# How a helical minibinder meets YciN

The binder covers a mixed surface on protein YciN from *Escherichia coli* O157:H7. A target helix presents aromatic and polar side chains, nearby strands offer valines and an arginine, and a loop adds leucines, a proline and a tyrosine. The 68-residue minibinder faces this surface with its second and third helices.

Target sequence: MNKETQPIDRETLLKEANKIIREHEDTLAGIEATGVTQRNGVLVFTGDYFLDEQGLPTAKSTAVFNMFKHLAHVLSEKYHLVD

Starting binder: LPRALIELLEYLAEEIEKRGLSKTEVAAIEAFVAEAAEKARGLSREEQDRFYRAIREFFKEYFRASNQ

A model of the two together, with the target as the first chain:
């Protein structure tokens, strides 16, 4: 764990993550982080990736993937997840 | 394991090492693959092979677009 980070619970962390999503653009409407875990010292956000009915990625899946990657980068510098 | 999943994982491992991807990028890739794999769980073996090949093409395009 990074000693410079602050502890945060899952519910509060998801609220912060979704606040960031809303601040970035209305064009990302419908994107939501609904889960978070911690792996190898980094936060991992998950949610609906908007895969098509065959389970294949769509253009919106790319936007979701990039947004969750951004959240992980920004929030891992500030927080570590505690249960 | 489906053969196409093994091929996907090998492809990703090679790209991760070649490009020196950060722990954050690796974790995001792993999470995406895990979620996609859960969606594919009910498919036949042949359908899973086609699915995982399509996921590999998604990442090939992702890496090309990133210019890394």
């Amino acid at each position: 764990m990074n000693k410079e980070t602050q502890p945060i619970d899952r519910e509060t962390l998801l609220k912060e993550a979704n606040k960031i999503i809303r601040e970035h653009e209305d064009t990302l409407a419908g994107i939501e982080a609904t889960g978070v875990t911690q792996r190898n010292g980094v936060l991992v956000f998950t949610g609906d990736y908007f895969l098509d009915e065959q389970g294949l990625p769509t253009a919106k899946s790319t936007a979701v993937f990039n947004m969750f990657k951004h959240l992980a980068h920004v929030l891992s510098e500030k927080y570590h997840l505690v249960d | 394991l489906p053969r196409a999943l093994i091929e996907l994982l090998e492809y990703l491992a090679e790209e991760i090492e070649k490009r020196g991807l950060s722990k954050t990028e690796v974790a995001a890739i792993e999470a995406f693959v895990a979620e996609a794999a859960e969606k594919a769980r009910g498919l036949s073996r042949e359908e899973q092979d086609r699915f995982y090949r399509a996921i590999r093409e998604f990442f090939k395009e992702y890496f090309r677009a990133s210019n890394q």

All structures and effects on binding described here are computed, and none has been tested by experiment. Each mutant is built from and compared with the incumbent, the best design so far.

## Along the second helix

The first mutant combines Thr24Glu, Ala28Trp and Lys39Leu. In the starting binder, Thr24 touches the target's Ala72 and His73, Ala28 meets its Phe65 and Lys69, and Lys39 rests on its Leu51. The mutant is predicted to bind worse and is set aside. It yields no reliable model of the complex, and the loss cannot be assigned to any one mutation.

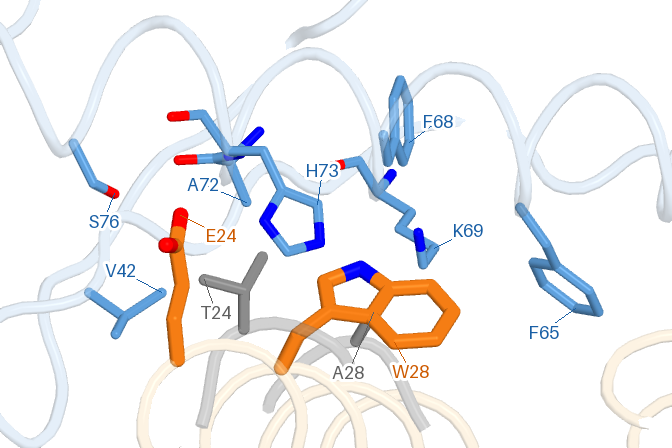
Thr24Glu and Ala28Trp near target Phe65, Lys69, Ala72 and His73, with old side chains gray, new ones orange and target residues blue. These views use one predicted model apiece and draw its polar contacts as dashes; the discussion ignores those that don't recur across predictions.

Next come Ala27Leu, Ala36Leu and Glu61Asp. Binder Ala27 only grazes target Val42 and Val44, binder Ala36 just reaches target Leu51, and binder Glu61 has no steady partner on YciN. Computed binding goes up sharply, and all three mutations enter the incumbent.

Leu27 now lies against target Arg39, Val42 and Val44, and Leu36 against target Leu51 and Pro57. The binder gains some packing elsewhere, though its Lys23 loses a hydrogen bond to the backbone of target Asn40. The leucines probably bury nonpolar surface that alanine is too short to cover, but no mutation here is tested alone.

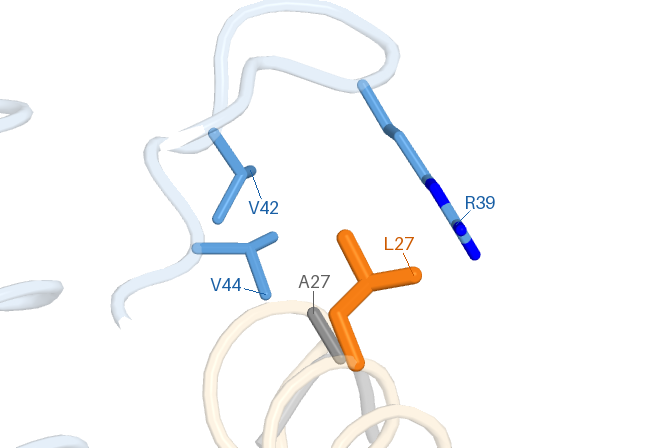
Ala27Leu beside target Arg39, Val42 and Val44.

Another mutant carries Thr24Ile, Phe32Leu and Ala37Val. The incumbent's Thr24 touches target Val42 and Ala72, its Phe32 sits among target Tyr49, Pro57 and Phe65, and its Ala37 makes no lasting target contact. Predicted binding is about the same, so the incumbent stays. Ile24 adds a contact with target His73, while Leu32 loses target Pro57. A gain and a loss may be cancelling.

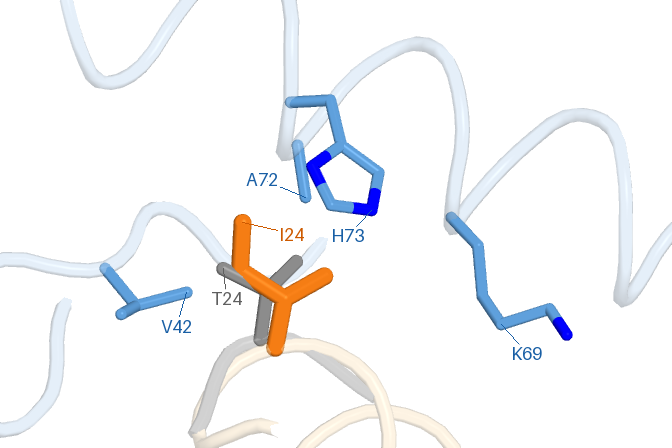
Thr24Ile among target Val42, Lys69, Ala72 and His73.

## Around target Phe65 and Tyr49

Ala28Trp, now alone, replaces a methyl group that lies against target Lys69. This is expected to reduce affinity greatly, and it is not kept. No dependable bound structure emerges, but a plausible inference is that the indole ring is too bulky to sit so close to the target helix.

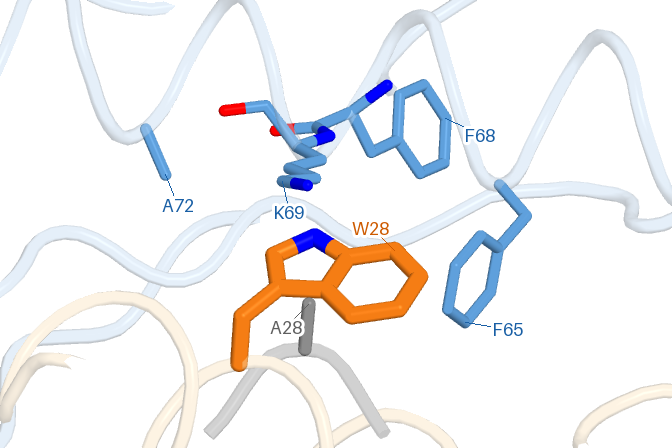
Ala28Trp facing target Phe65, Phe68, Lys69 and Ala72.

Phe32Ile exchanges the ring that touches target Tyr49, Pro57 and Phe65 for a branched aliphatic chain. The mutant is predicted to bind far worse, and Phe32 stays. Isoleucine keeps target Tyr49 and Phe65 but misses Pro57. Binder Tyr62 also loses its contact with target Thr62 and its hydrogen bond to target Asn66. The flat ring seems to span the gap between the target's loop and helix in a way the shorter chain cannot.

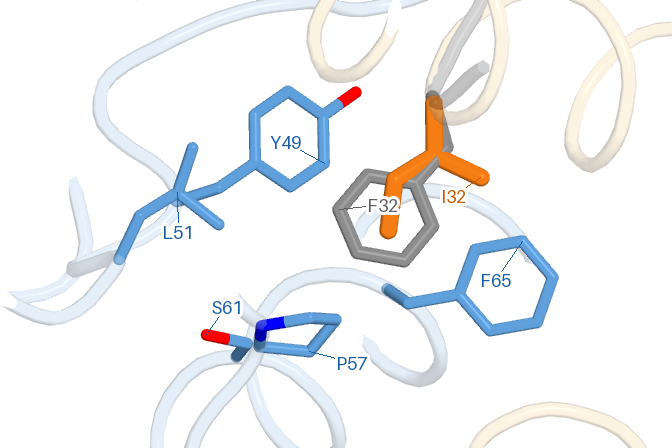
Phe32Ile amid target Tyr49, Pro57 and Phe65.

Phe32Leu puts a different aliphatic chain among the same target residues. Computed binding probably goes down, and the incumbent is retained. Leucine also misses target Pro57, which supports a role for the ring's reach. That shared loss does not explain why isoleucine fares worse, though its branching next to the backbone may fit less well. The earlier neutral combination containing Phe32Leu likewise suggests that leucine's cost is modest or can be offset.

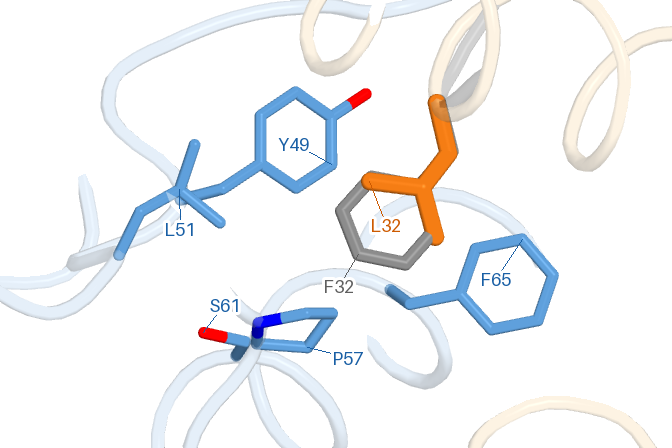
Phe32Leu with target Tyr49, Leu51, Pro57 and Phe65.

Glu35Met removes the charge from a side chain resting on target Tyr49. Expected affinity hardly moves, and the mutation is left behind. Methionine keeps that contact and also reaches target Leu51, while binder Lys39 loses touch with target Gly55. An added hydrophobic contact need not improve a design.

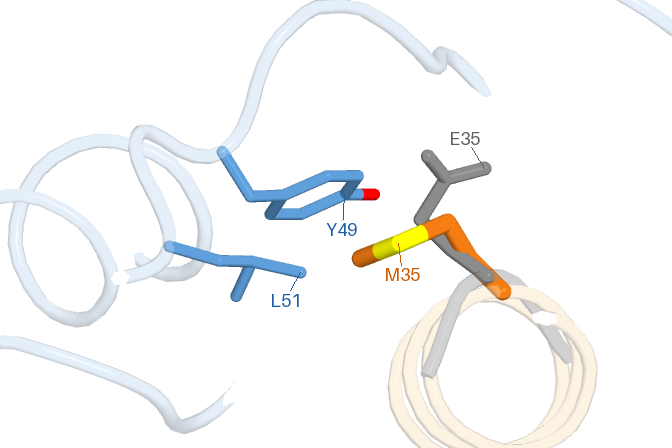
Glu35Met next to target Tyr49 and Leu51.

## The target helix and the loop across from it

Thr24Ala trims a residue that contacts target Val42 and Ala72. It is predicted to boost binding slightly, and this mutant becomes the incumbent. Alanine only brushes those two residues, so the contacts do not explain the gain. One possibility is that alanine, which favors helices more than threonine does, steadies the binder's second helix.

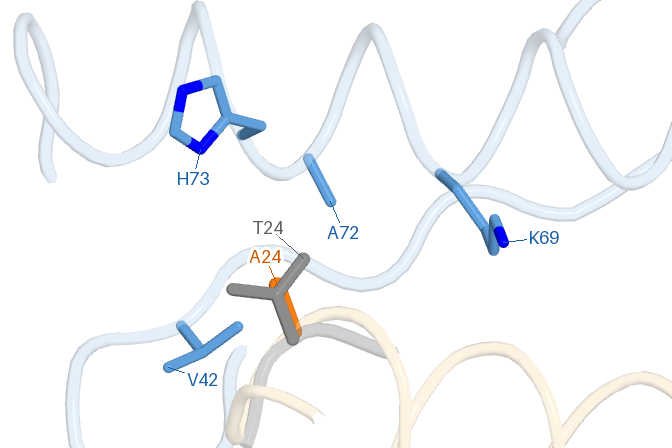
Thr24Ala near target Val42, Ala72 and His73.

On the binder's third helix, Ile55Lys replaces a side chain nestled against target Leu56 and Pro57. Computed binding goes down steeply, so Ile55 remains. The complex cannot be modeled with confidence. The likely trouble is that a charged amine must give up water to approach a nonpolar patch that offers it no partner.

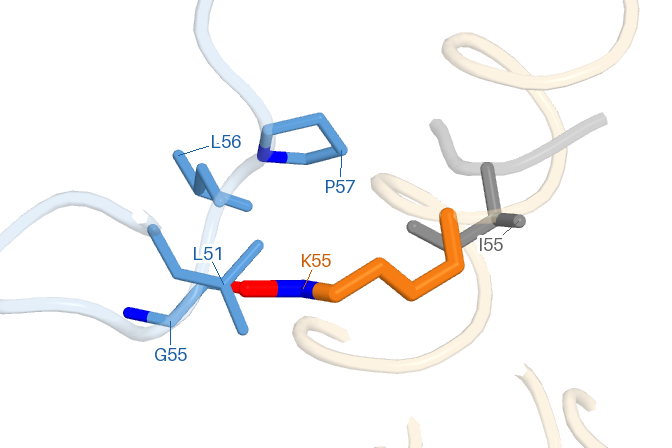
Ile55Lys beside target Gly55, Leu56 and Pro57.

Glu25Asp shortens, by one methylene, a side chain that lies along target Lys69 and forms a salt bridge with it. The mutation is expected to enhance affinity and is carried forward. Asp25 still touches that lysine but trades the salt bridge for a hydrogen bond to target His73, which binder Ala24 now contacts too. The shorter acid may let this end of the binder helix settle against the target.

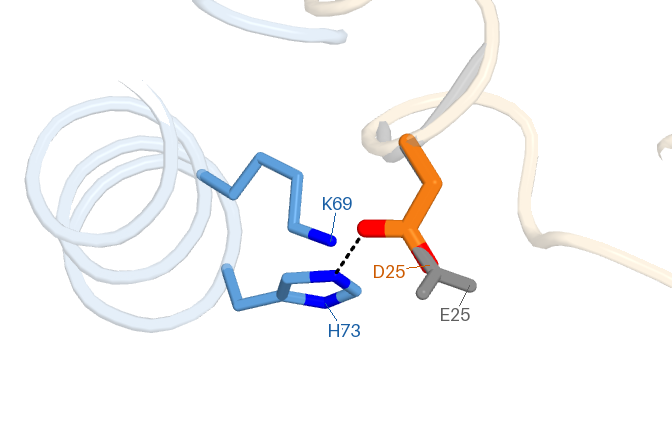
Glu25Asp with target Lys69 and His73.

## The loop around target Pro57 and its neighbors

Leu36Trp, Phe58Leu and Tyr62Gln arrive together. Binder Leu36 contacts target Leu51 and Pro57, and binder Phe58 shares that proline. Binder Tyr62 lies against target Thr62, Phe65 and Asn66, with hydrogen bonds to target Asn66 and Lys69. The combination is predicted to diminish binding greatly and is discarded. Without a trustworthy complex, the cause stays open: crowding by tryptophan and the removal of aromatic rings from the third helix are both candidates.

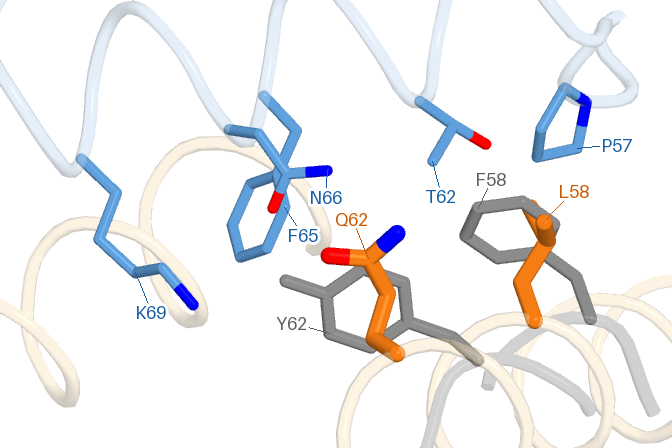
Tyr62Gln and Phe58Leu opposite target Pro57, Thr62, Phe65, Asn66 and Lys69.

The next mutant joins Lys23Thr, Ala31Met and Leu36Thr. The incumbent's Lys23 touches target Val42, its Ala31 skims target Val44, Thr46 and Tyr49, and its Leu36 covers target Leu51 and Pro57. This design is predicted to bind much worse and is not adopted.

Thr23 retains target Val42, and Met31 makes fuller contact with target Val44 and Thr46. However, Thr36 loses target Pro57, and binder Ile55 parts from target Leu56. Poorer hydrophobic cover of the loop is a reasonable explanation, although the three effects cannot be separated.

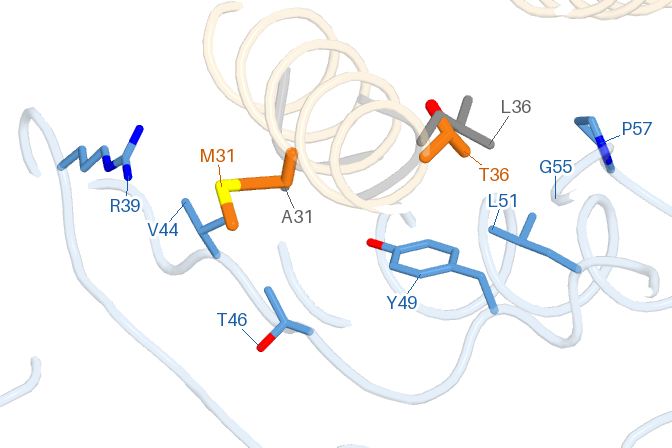
Ala31Met and Leu36Thr with target Val44, Thr46, Tyr49, Leu51 and Pro57.

Asp25Glu, Glu35Ala and Phe51Tyr alter widely spaced sites. The binder's Asp25 engages target Lys69 and His73, its Glu35 touches target Tyr49, and its Phe51 lies over target Gly55 and Leu56. Computed binding is essentially level, and the incumbent stands. Tyr51 adds a hydrogen bond to the backbone of target Gly55, Glu25 lacks the one to target His73, and Ala35 still reaches target Tyr49. Since aspartate is favored at binder position 25 when tested alone, the other mutations may compensate for its reversal.

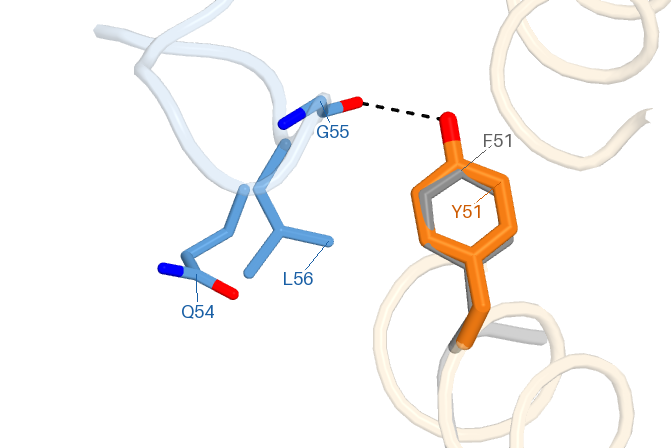
Phe51Tyr beside target Gln54, Gly55 and Leu56.

## The middle and edges of the interface

Ala28Trp is tried again, now in a binder carrying Ala24 and Asp25, where Ala28 still touches target Lys69. It is expected to reduce affinity severely and is dropped. This time the model places the tryptophan against target Val44, Phe45, Phe68, Lys69 and Ala72. Meanwhile binder Ala24 and Asp25 lose target His73, and binder Ile29 loses target Phe65. The large ring appears to make its contacts by displacing its neighbors.

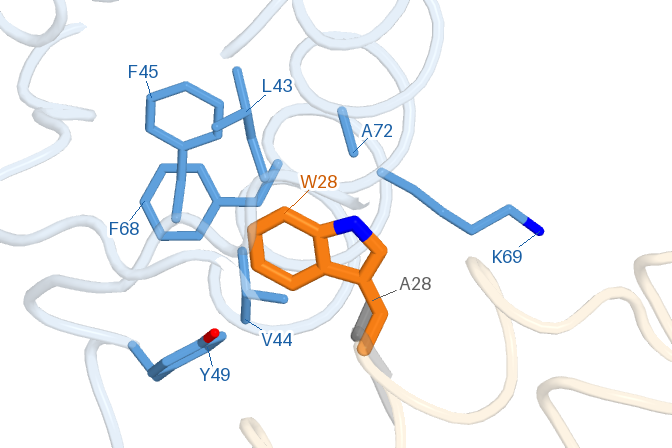
Ala28Trp among target Val44, Phe45, Phe68, Lys69 and Ala72.

Lys39Ala cuts back a long side chain lying on target Leu51 and Gly55. Little change in affinity is predicted, and the incumbent keeps its lysine. Alanine scarcely reaches either residue, which suggests that these peripheral contacts contribute little.

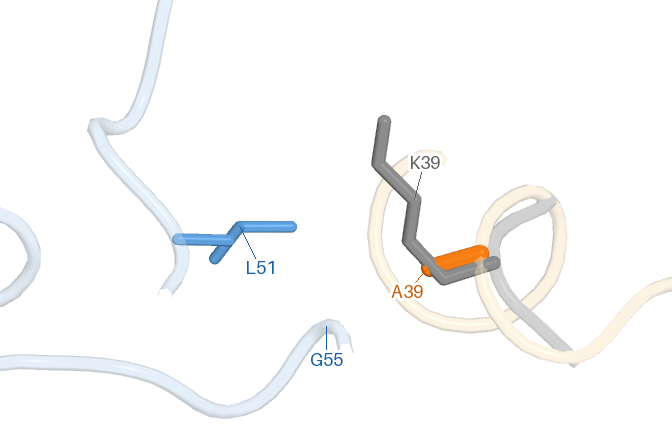
Lys39Ala near target Leu51 and Gly55.

Ala28Val adds two methyl groups to the residue facing target Lys69. The mutant is predicted to bind about as well as the incumbent, which remains in place. Valine touches target Phe65, Phe68 and Lys69, while binder Leu27 loses target Val44. The site seems to have room for a little more bulk without rewarding it.

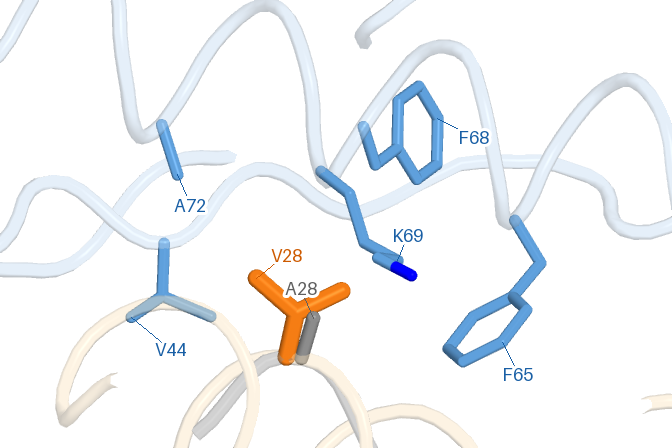
Ala28Val facing target Val44, Phe65, Phe68 and Lys69.

Lys23His puts an imidazole ring in place of a flexible chain that rests on target Val42. Computed binding holds roughly steady, and the mutation is not retained. Histidine makes only glancing contact with target Arg39, Asn40 and Val42, so this edge position probably carries little of the interaction.

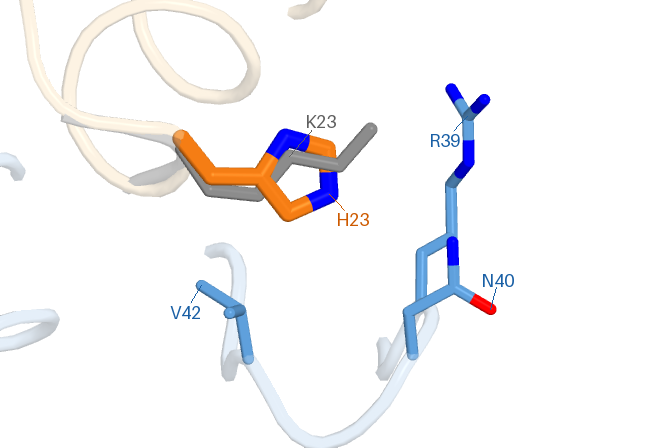
Lys23His beside target Arg39, Asn40 and Val42.

## The whole interface

The best design carries Thr24Ala, Glu25Asp, Ala27Leu, Ala36Leu and Glu61Asp, and it is predicted to bind far better than the starting binder.

Final binder: LPRALIELLEYLAEEIEKRGLSKADVLAIEAFVAELAEKARGLSREEQDRFYRAIREFFKDYFRASNQ

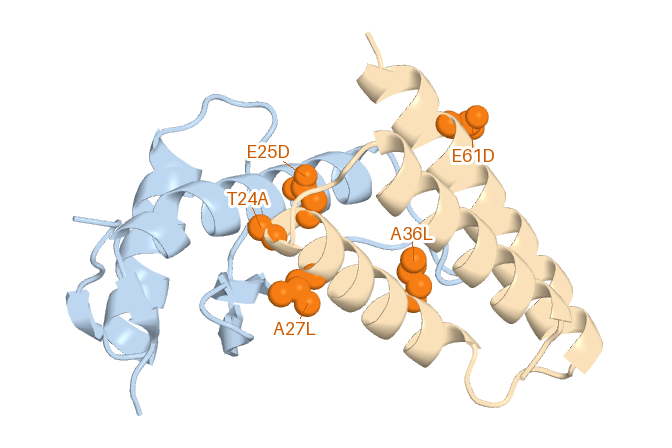
The final complex, with the target pale blue, the binder pale orange and the side chains that differ from the start as orange spheres.

The predictions favor a binder with a hydrophobic face running from YciN's strands to its loop. Leucines at binder positions 27 and 36, which arrive together in the largest gain, cover those two ends. Between them, binder Phe32 links target Tyr49, Pro57 and Phe65, and binder position 55 calls for a nonpolar side chain against target Leu56 and Pro57. The binder's aromatic residues 51, 58, 59 and 62 extend this face, and its Glu30 forms a salt bridge with target Arg39, though their individual contributions are untested.

Against the target helix, the models prefer short side chains on the binder: aspartate at 25, alanine or valine at 28 and, by a slight margin, alanine at 24. Binder positions 23, 35 and 39 tolerate the single substitutions tried. The changes to avoid are tryptophan at 28, lysine at 55 and loss of the ring at 32, especially to isoleucine. Replacing Leu36 also deserves caution, since both combinations that do so are predicted to bind far worse.